# Reading a nanobody interface on the arginine repressor

The surface this nanobody covers, on an arginine repressor from Gammaproteobacteria, combines leucines and glutamines from helices with a stretch of strands. Two loops complete it, one carrying a pair of aspartates and the other a proline and a glycine.

Target sequence: MDNRDVVSGHRKLALLQLLQQDPDYSINDTLLQQLLAAQGHGVSIAVVRADMAWLEQLSLLSISYLPGCYVAVLRSEGLDVASGISVVPGIARPRPV

Starting nanobody (VHH): EVQLVESGGGLVQPGGSLRLSCAASGFIIWHYKMSWVRQAPGKGLEWIGRIGFRGKAKYNPSLKSLVTISRDNSKNTLYLQMNSLRAEDTATYYCARAGFTGLGLFYGMDIWGQGTTVTVSS

Modelled complex:
């Protein structure tokens, strides 16, 4: 596993955990980019959208396509990964509480 | 320029109803979560509720039966319908654009209107 895979796995976990923290389990792509950057994951909007698509393919979140923005919506499967109940290859495991 | 302007406040009798409006300019309101918040004289802020990206609203449980939040995307306008008003509903009512609220109800509310005052009195 190279460093890019490890960093990507932590960014994907961070994305799910941001959604977990939101009371509506939903955040748009522009805000996700800003929040991820604040946590040390400074990536382009294209990378954020690619992460969203990758996570959607695994049914961990869904994407609402609105004119002018993409909205990530956490699914129960994604909540399980964010909290550490489920483990998915390619996503980092959350730290113990 | 990003701006929120509330309107529709005024004097209303107990038991009455009132509809507040919040006109947004400089951004598309359905790209953001939008909230209503009020502040009674001498009191702290009280969160009324929030409408999400897809138009579903969530409410403060203590106010749920009294209020309805809606949005007209074609007018870029947020609404607050209030019913069965009582003297304790006297407050300044604000609309706010909400971003990330995971750290608290008011955290991430970056743009606020000036507020509109509702007075419930005989």
């Amino acid at each position: 596993m190279d460093n890019r895979d490890v960093v990507s796995g932590h960014r994907k976990l961070a994305l799910l955990q941001l959604l977990q923290q939101d009371p509506d389990y939903s955040i748009n792509d522009t805000l996700l980019q800003q929040l991820l950057a604040a946590q040390g994951h400074g990536v382009s909007i294209a990378v954020v959208r690619a992460d969203m698509a990758w996570l959607e393919q695994l049914s961990l979140l869904s994407i609402s396509y609105l004119p002018g923005c993409y909205v990530a919506v956490l699914r129960s499967e994604g909540l399980d990964v964010a909290s550490g109940i489920s483990v998915v290859p390619g996503i980092a495991r959350p730290r113990p509480v | 320029e990003v701006q929120l302007v509330e309107s529709g406040g005024g004097l209303v009798q107990p038991g009455g109803s009132l509809r507040l409006s919040c006109a947004a300019s400089g951004f598309i309101i359905w790209h953001y979560k939008m909230s209503w918040v009020r502040q009674a004289p001498g009191k702290g802020l009280e969160w009324i509720g929030r409408i999400g990206f897809r138009g579903k609203a969530k409410y403060n449980p203590s106010l749920k039966s009294l209020v309805t939040i809606s949005r007209d995307n074609s007018k870029n306008t947020l609404y607050l319908q209030m019913n069965s008003l009582r003297a304790e509903d006297t407050a300044t009512y604000y609309c706010a654009r909400a971003g990330f609220t995971g750290l608290g109800l008011f955290y991430g509310m970056d743009i606020w209107g000036q507020g509109t005052t509702v007075t419930v009195s005989s």

Every structure and binding outcome here comes from computation, and none from experiment. Residues are numbered sequentially along each chain, without an antibody numbering scheme. Each candidate makes one substitution in the parent sequence, meaning the best design so far, within one of the binder's three recognition loops, CDR1, CDR2 and CDR3.

## Candidate 1

Problem: In CDR2, the binder changes Arg54 to Thr. How does the shorter, uncharged side chain fare?

Solution: Predicted binding is improved, and Thr54 is carried forward. Arginine lies against the target's Ser64, whereas threonine meets Val71, a plausible partner for its methyl group. The pose also shifts. Binder Phe53 and Phe100 reach target Leu31, and binder Tyr107 gains a hydrogen bond to target Asp22. Meanwhile, binder Lys33 loses its bond to the target's Ser26 backbone, and Phe100 leaves target Asp22 and Ile27. The benefit may come from this whole rearrangement.

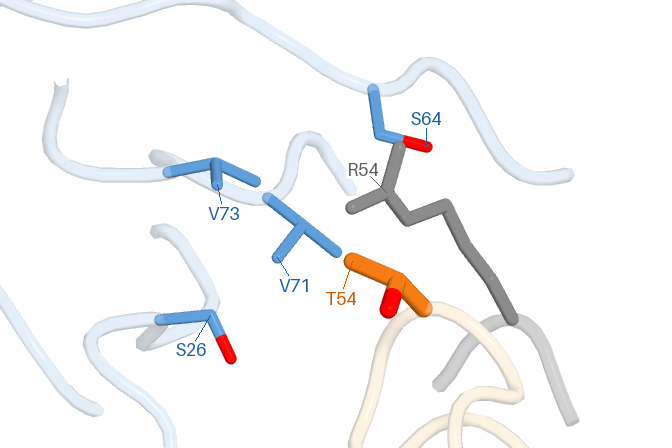
Arg54 to Thr near target Ser26, Ser64, Val71 and Val73, with the old side chain gray, the new one orange and target residues blue. In every panel, a dashed line is a polar contact in that particular model; the discussion ignores those that don't recur across predictions.

## Candidate 2

Problem: What follows from changing Phe100 to Thr in the binder's CDR3?

Solution: This candidate scores below the parent sequence. Phenylalanine spans the target's helical Leu31 and Leu35, but threonine reaches only Leu31. Binder Phe53 and Tyr107 also lose Leu31, and Tyr107 gives up its bond to target Asp22. The large ring probably helps hold a nonpolar cluster together.

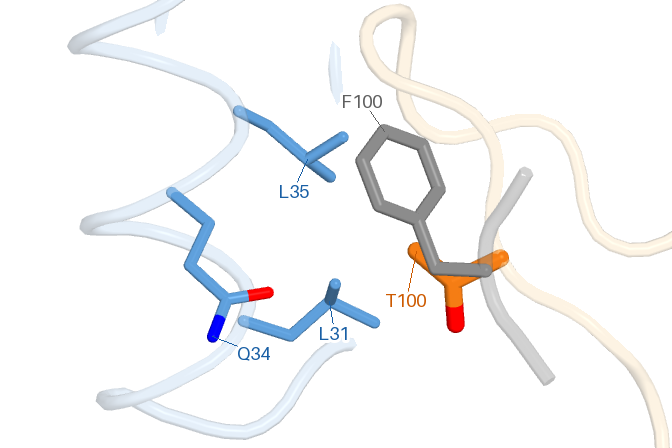
Phe100 to Thr beside target Leu31, Gln34 and Leu35.

## Candidate 3

Problem: Changing Tyr107 to Arg puts a positive charge in the binder's CDR3. What is the effect?

Solution: Predicted binding is reduced. Tyrosine hydrogen-bonds to target Asp22 and rests against target Leu31. Arginine could in principle pair with the aspartate, yet it finds no lasting partner, and binder Phe53 loses touch with Leu31 too.

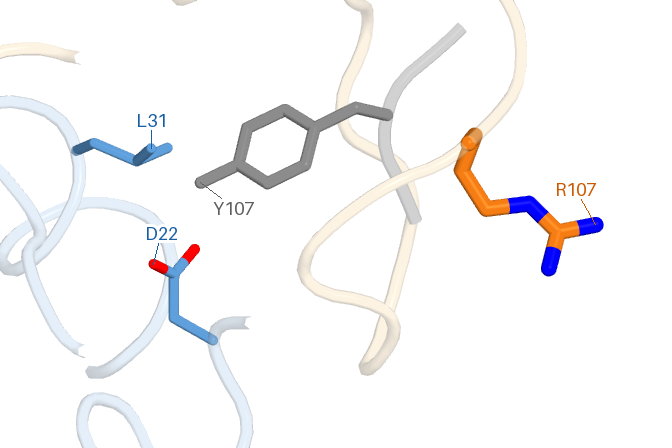
Tyr107 to Arg with target Asp22 and Leu31.

## Candidate 4

Problem: The binder substitution Tyr107 to Ser keeps a hydroxyl group. How does it compare?

Solution: It is expected to give a weaker binder. Serine holds neither target Asp22 nor Leu31, presumably because it lacks the ring's reach and surface. Binder Phe53 also loses Leu31, although binder Lys33 regains its hydrogen bond to the target's Ser26 backbone.

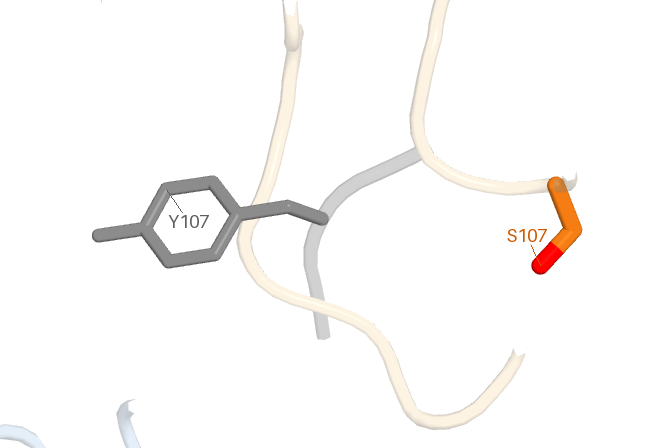
Tyr107 to Ser, with the old binder laid onto the new pose and no target residue close enough to draw.

## Candidate 5

Problem: Also in CDR3, the binder changes Leu105 to Asn, similar in size but polar. What happens?

Solution: The candidate scores below the parent sequence. Leucine nestles among the target's Leu18, Gln21, Asp22, Ile27 and Leu35, while asparagine makes no stable contact. An amide likely suits this largely nonpolar patch poorly. Binder Phe53 and Tyr107 also come away from target Leu31, and Tyr107 loses its bond to Asp22.

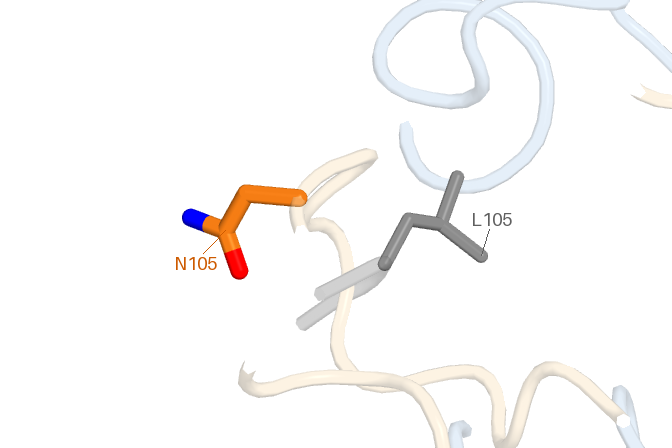
Leu105 to Asn, with the old binder overlaid on the new pose and no target residue within drawing range.

## Candidate 6

Problem: How does the binder respond to changing Tyr107 to Val, a compact nonpolar residue?

Solution: Predicted binding is reduced. Both the hydrogen bond to target Asp22 and the contact with target Leu31 disappear, with no other contact changing. Together with the arginine and serine results, this suggests that tyrosine's combination of ring and hydroxyl matters here.

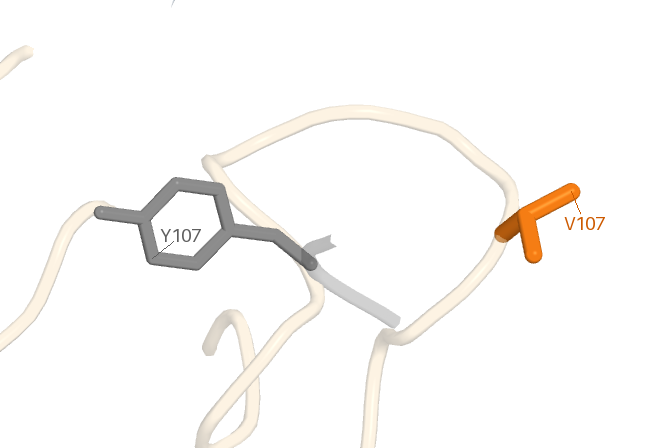
Tyr107 to Val, with the old binder superimposed on the new pose and no target residue near enough to show.

## Candidate 7

Problem: In CDR1, the binder changes Trp30 to Gly. What does removing the side chain do?

Solution: The result is expected to be a much weaker binder. Tryptophan covers the target's Leu66 and Pro67 and hydrogen-bonds to the Pro67 backbone. With glycine, the complex cannot be modelled reliably, so its contacts are unknown. Lost nonpolar surface and a more flexible loop are both plausible causes.

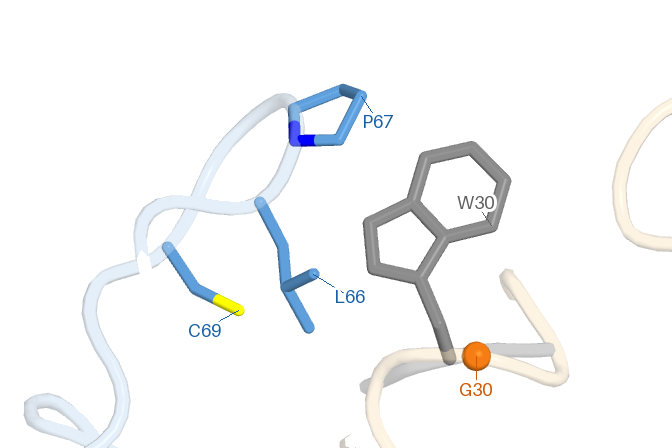
Trp30 to Gly near target Leu66, Pro67 and Cys69.

## Candidate 8

Problem: Next door, changing the binder's His31 to Phe exchanges one ring for another. How does it score?

Solution: It scores above the parent sequence, and Phe31 is carried forward alongside Thr54. Both residues lie against target Gly68 and Cys69 and bond through their own backbone to target Asn28. Histidine's additional hydrogen bond to the target's Pro67 backbone is lost. A larger, less polar ring appears to be worth more here than that bond.

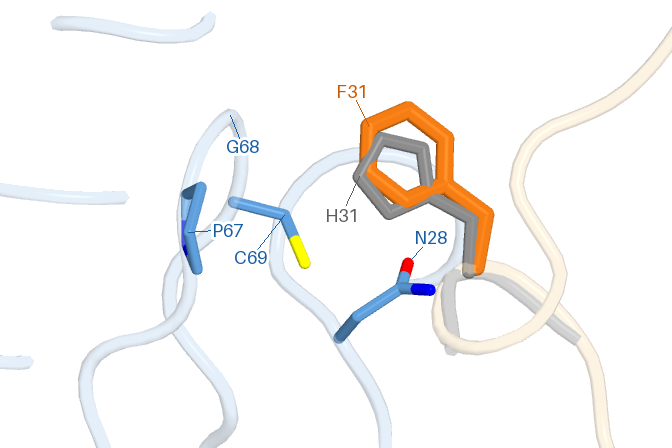
His31 to Phe with target Asn28, Pro67, Gly68 and Cys69.

## Candidate 9

Problem: What comes of trimming Ile29 to Val in the binder's CDR1?

Solution: Predicted binding is reduced. Neither residue touches the target consistently, so the contacts do not explain the result. Isoleucine may help support the loop that presents binder Trp30 and Phe31.

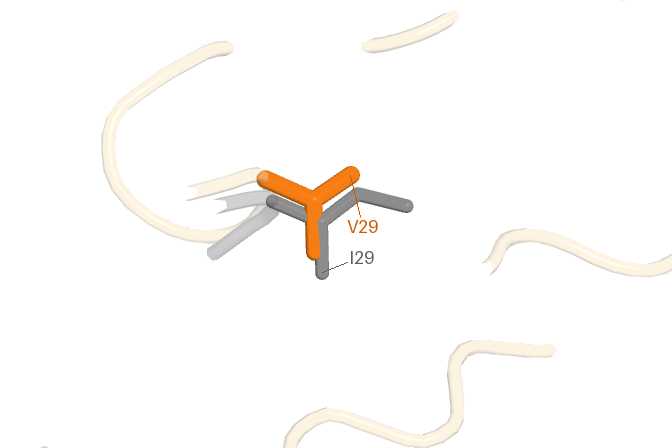
Ile29 to Val, with no target residue close enough to draw.

## Candidate 10

Problem: In CDR2, the binder changes Phe53 to His. How does a smaller, more polar ring perform?

Solution: It scores far below the parent sequence. Phenylalanine touches target Ser26, Ile27, Asn28, Leu31 and Val71, and histidine loses Ser26 and Leu31. Binder Thr54 leaves Val71 and binder Leu105 leaves target Gln21 and Asp22, though binder Lys33 gains a bond to the Ser26 backbone. Histidine seems to fill this central site poorly, unsettling other contacts.

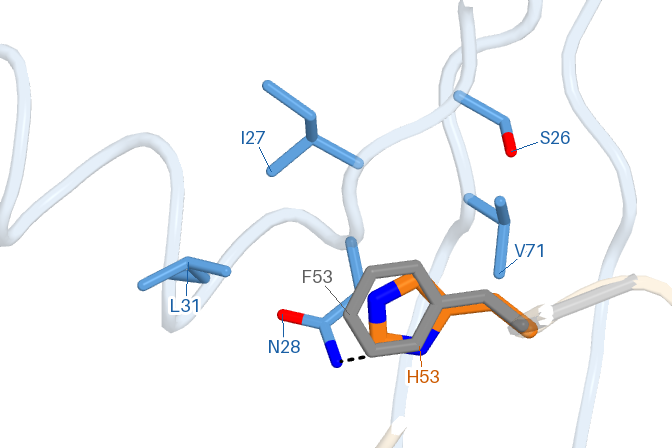
Phe53 to His among target Ser26, Ile27, Asn28, Leu31 and Val71.

## Candidate 11

Problem: What is the effect of changing the binder's Phe31 to Ser?

Solution: This candidate is expected to be a weaker binder. The backbone hydrogen bond to target Asn28 survives, as it needs no particular side chain. Contact with target Gly68 and Cys69 is lost, which points to coverage of those residues as the ring's contribution.

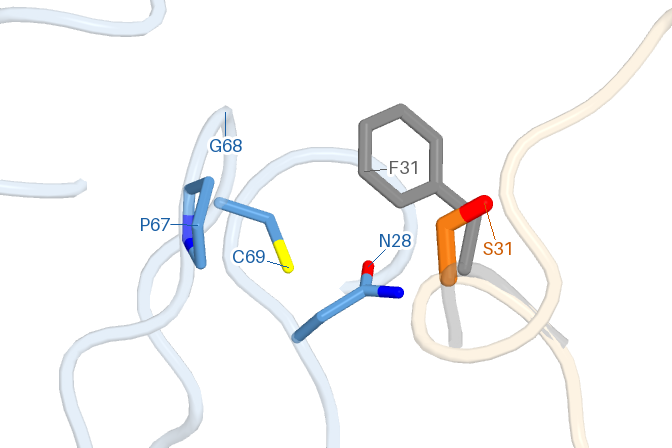
Phe31 to Ser beside target Asn28, Pro67, Gly68 and Cys69.

## Candidate 12

Problem: Changing Lys33 to Tyr replaces a charge with a polar aromatic group in the binder's CDR1. What results?

Solution: Predicted binding is greatly reduced. Lysine forms salt bridges with the target's Asp22 and Asp24. Tyrosine touches and hydrogen-bonds to Asp22, but cannot balance the loop's negative charge, a likely reason for the drop. Binder Thr54, Phe100 and Leu105 also lose target Val71, Leu31 and Gln21 respectively, while binder Lys58 adds contact with Asp24.

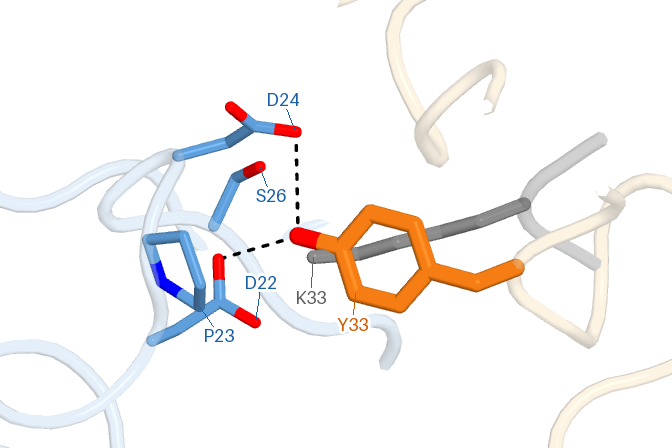
Lys33 to Tyr near target Asp22, Pro23, Asp24 and Ser26.

## Candidate 13

Problem: How does enlarging the binder's Leu105 to Trp affect the design?

Solution: The design scores below the parent sequence. Leucine sits among target Gln21, Asp22, Ile27 and Leu35, whereas tryptophan touches only target Leu31. Binder Tyr107 loses both Asp22 and Leu31. The double ring may be too bulky for leucine's site and may displace the tyrosine.

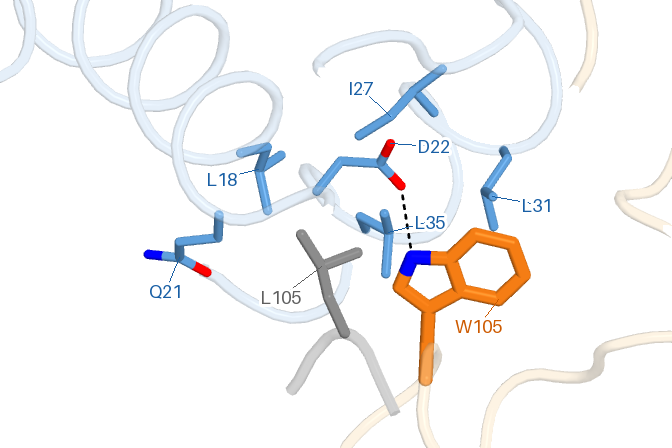
Leu105 to Trp with target Leu18, Gln21, Asp22, Ile27, Leu31 and Leu35.

## Candidate 14

Problem: The binder substitution Phe53 to Trp offers more aromatic surface and a hydrogen-bond donor. What is the outcome?

Solution: It is expected to give a far weaker binder. Tryptophan keeps all of phenylalanine's partners and adds a bond to the target's Ser26 backbone, and binder Lys58 adds contact with target Asp24. However, binder Thr54 loses target Val71, and binder Leu105 loses target Asp22 and Ile27. Accommodating the larger ring may spoil the fit elsewhere.

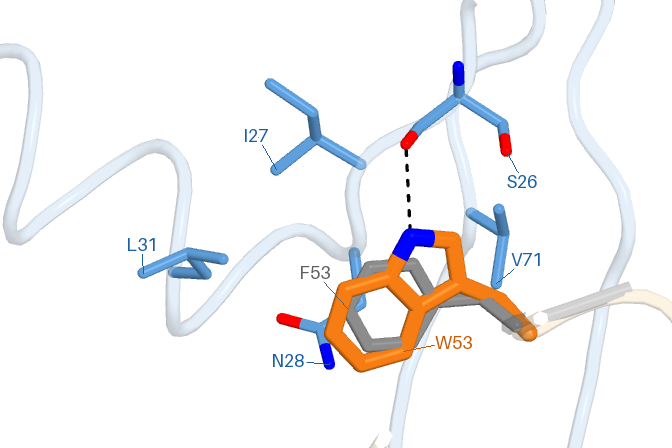
Phe53 to Trp among target Ser26, Ile27, Asn28, Leu31 and Val71.

## Candidate 15

Problem: What happens when the binder changes Leu105 to Tyr?

Solution: Predicted binding is reduced. Tyrosine retains target Gln21, Asp22, Ile27 and Leu35, adds target Leu18 and hydrogen-bonds to Asp22, so the contacts alone do not account for the decline. Crowding, or the cost of burying a hydroxyl, could outweigh the additions.

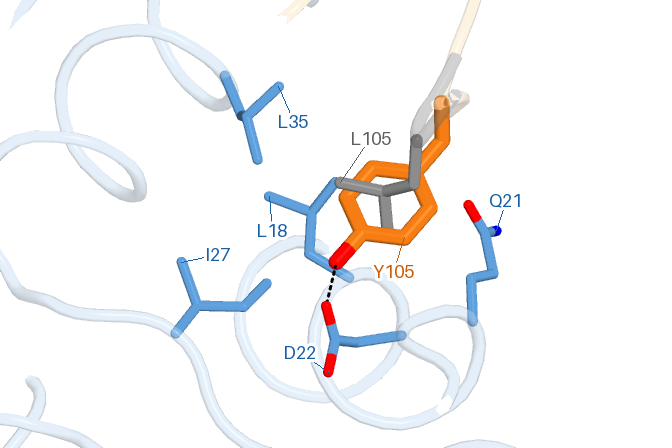
Leu105 to Tyr beside target Leu18, Gln21, Asp22, Ile27 and Leu35.

## Candidate 16

Problem: Changing Phe31 to Glu gives the binder a flexible, acidic side chain. How does it rank?

Solution: It scores below the parent sequence. Like serine, glutamate preserves the backbone bond to target Asn28 but loses target Gly68 and Cys69. Its greater length apparently cannot replace a flat, nonpolar face.

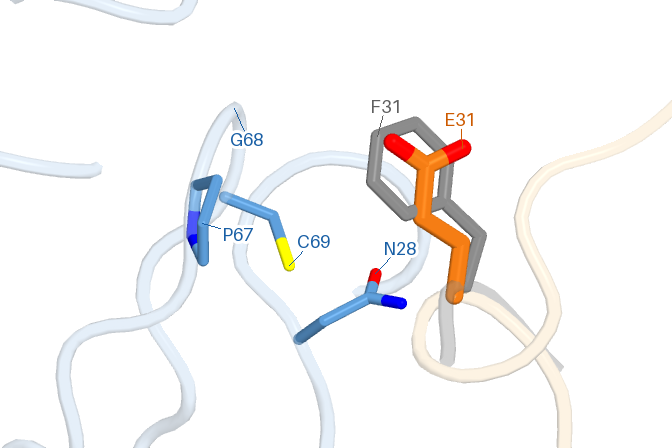
Phe31 to Glu near target Asn28, Pro67, Gly68 and Cys69.

## Candidate 17

Problem: What does a negative charge do in CDR3, when the binder changes Leu105 to Asp?

Solution: The candidate is expected to be a weaker binder. All of leucine's target contacts vanish, probably because a carboxylate is costly to bury and is repelled by target Asp22. Binder Thr54 and Tyr107 lose target Val71 and Leu31 respectively, while binder Lys33 adds contact with target Asp24.

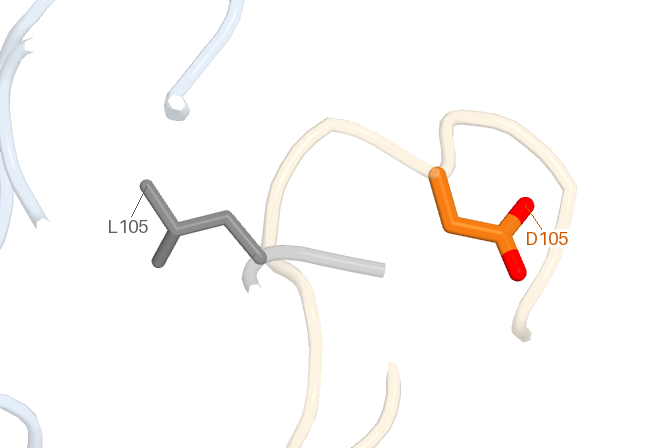
Leu105 to Asp, with the old binder laid over the new pose and no target residue near enough to draw.

## Candidate 18

Problem: At the base of CDR3, the binder changes Ala98 to Leu. What does the added bulk do?

Solution: Predicted binding is improved, and Leu98 joins the parent sequence. Neither residue has a persistent target contact, and the only gain is that binder Arg50 now rests against target Pro23. The effect seems indirect, perhaps arising from fuller packing beneath the binder's loops.

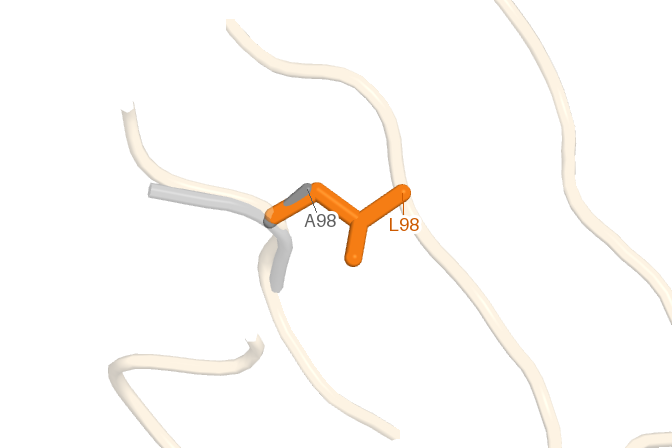
Ala98 to Leu, with no target residue within drawing range.

## Candidate 19

Problem: Changing Gly108 to Ala adds a methyl group to the binder's CDR3. How does the design fare?

Solution: Predicted binding is essentially unchanged, and the parent sequence keeps Gly108. Neither residue engages the target steadily, and no other contact changes. The loop appears to tolerate the methyl group without benefiting from it.

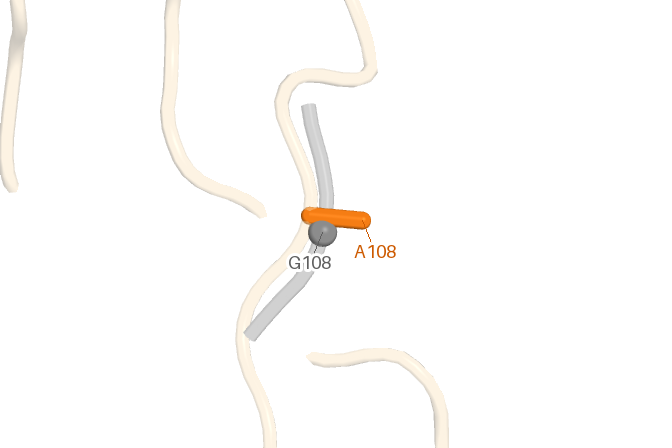
Gly108 to Ala, with no target residue close enough to show.

## The best design and what the target wants

The best design combines Arg54 to Thr, His31 to Phe and Ala98 to Leu. It is expected to be a far stronger binder than the start, and its interface is modelled with confidence.

Final sequence: EVQLVESGGGLVQPGGSLRLSCAASGFIIWFYKMSWVRQAPGKGLEWIGRIGFTGKAKYNPSLKSLVTISRDNSKNTLYLQMNSLRAEDTATYYCARLGFTGLGLFYGMDIWGQGTTVTVSS

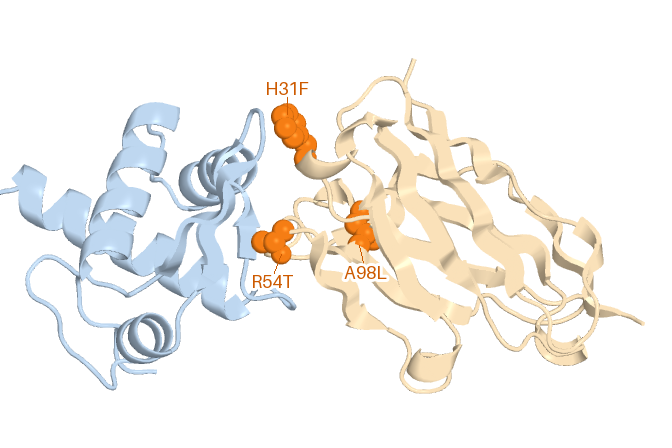
The whole final complex, with the target pale blue, the binder pale orange and the side chains that differ from the start as orange spheres.

The predictions favor aromatic residues over the target's stretch from Leu66 to Cys69, supplied by binder Trp30 and Phe31. On the strands, they favor binder Phe53, where both histidine and tryptophan score far lower, with Thr54 beside it on target Val71.

Against the target's helical leucines, the preferred binder residues are Phe100, a medium-sized nonpolar Leu105, and Tyr107, which also bonds to target Asp22. The acidic loop is best met with positive charge. Binder Lys33 bridges target Asp22 and Asp24, and binder Arg50 and Lys58 also pair with Asp24, although neither is varied here. Away from direct contact, the binder scores better with Ile29 than valine and with Leu98 than alanine.

The predictions argue against stripping the binder's rings at positions 30, 31, 100 and 107, trading the charge at 33 for tyrosine, or placing polar, acidic or bulky aromatic residues at 105. On this surface they favor a close nonpolar fit and matched charges over an extra hydrogen bond.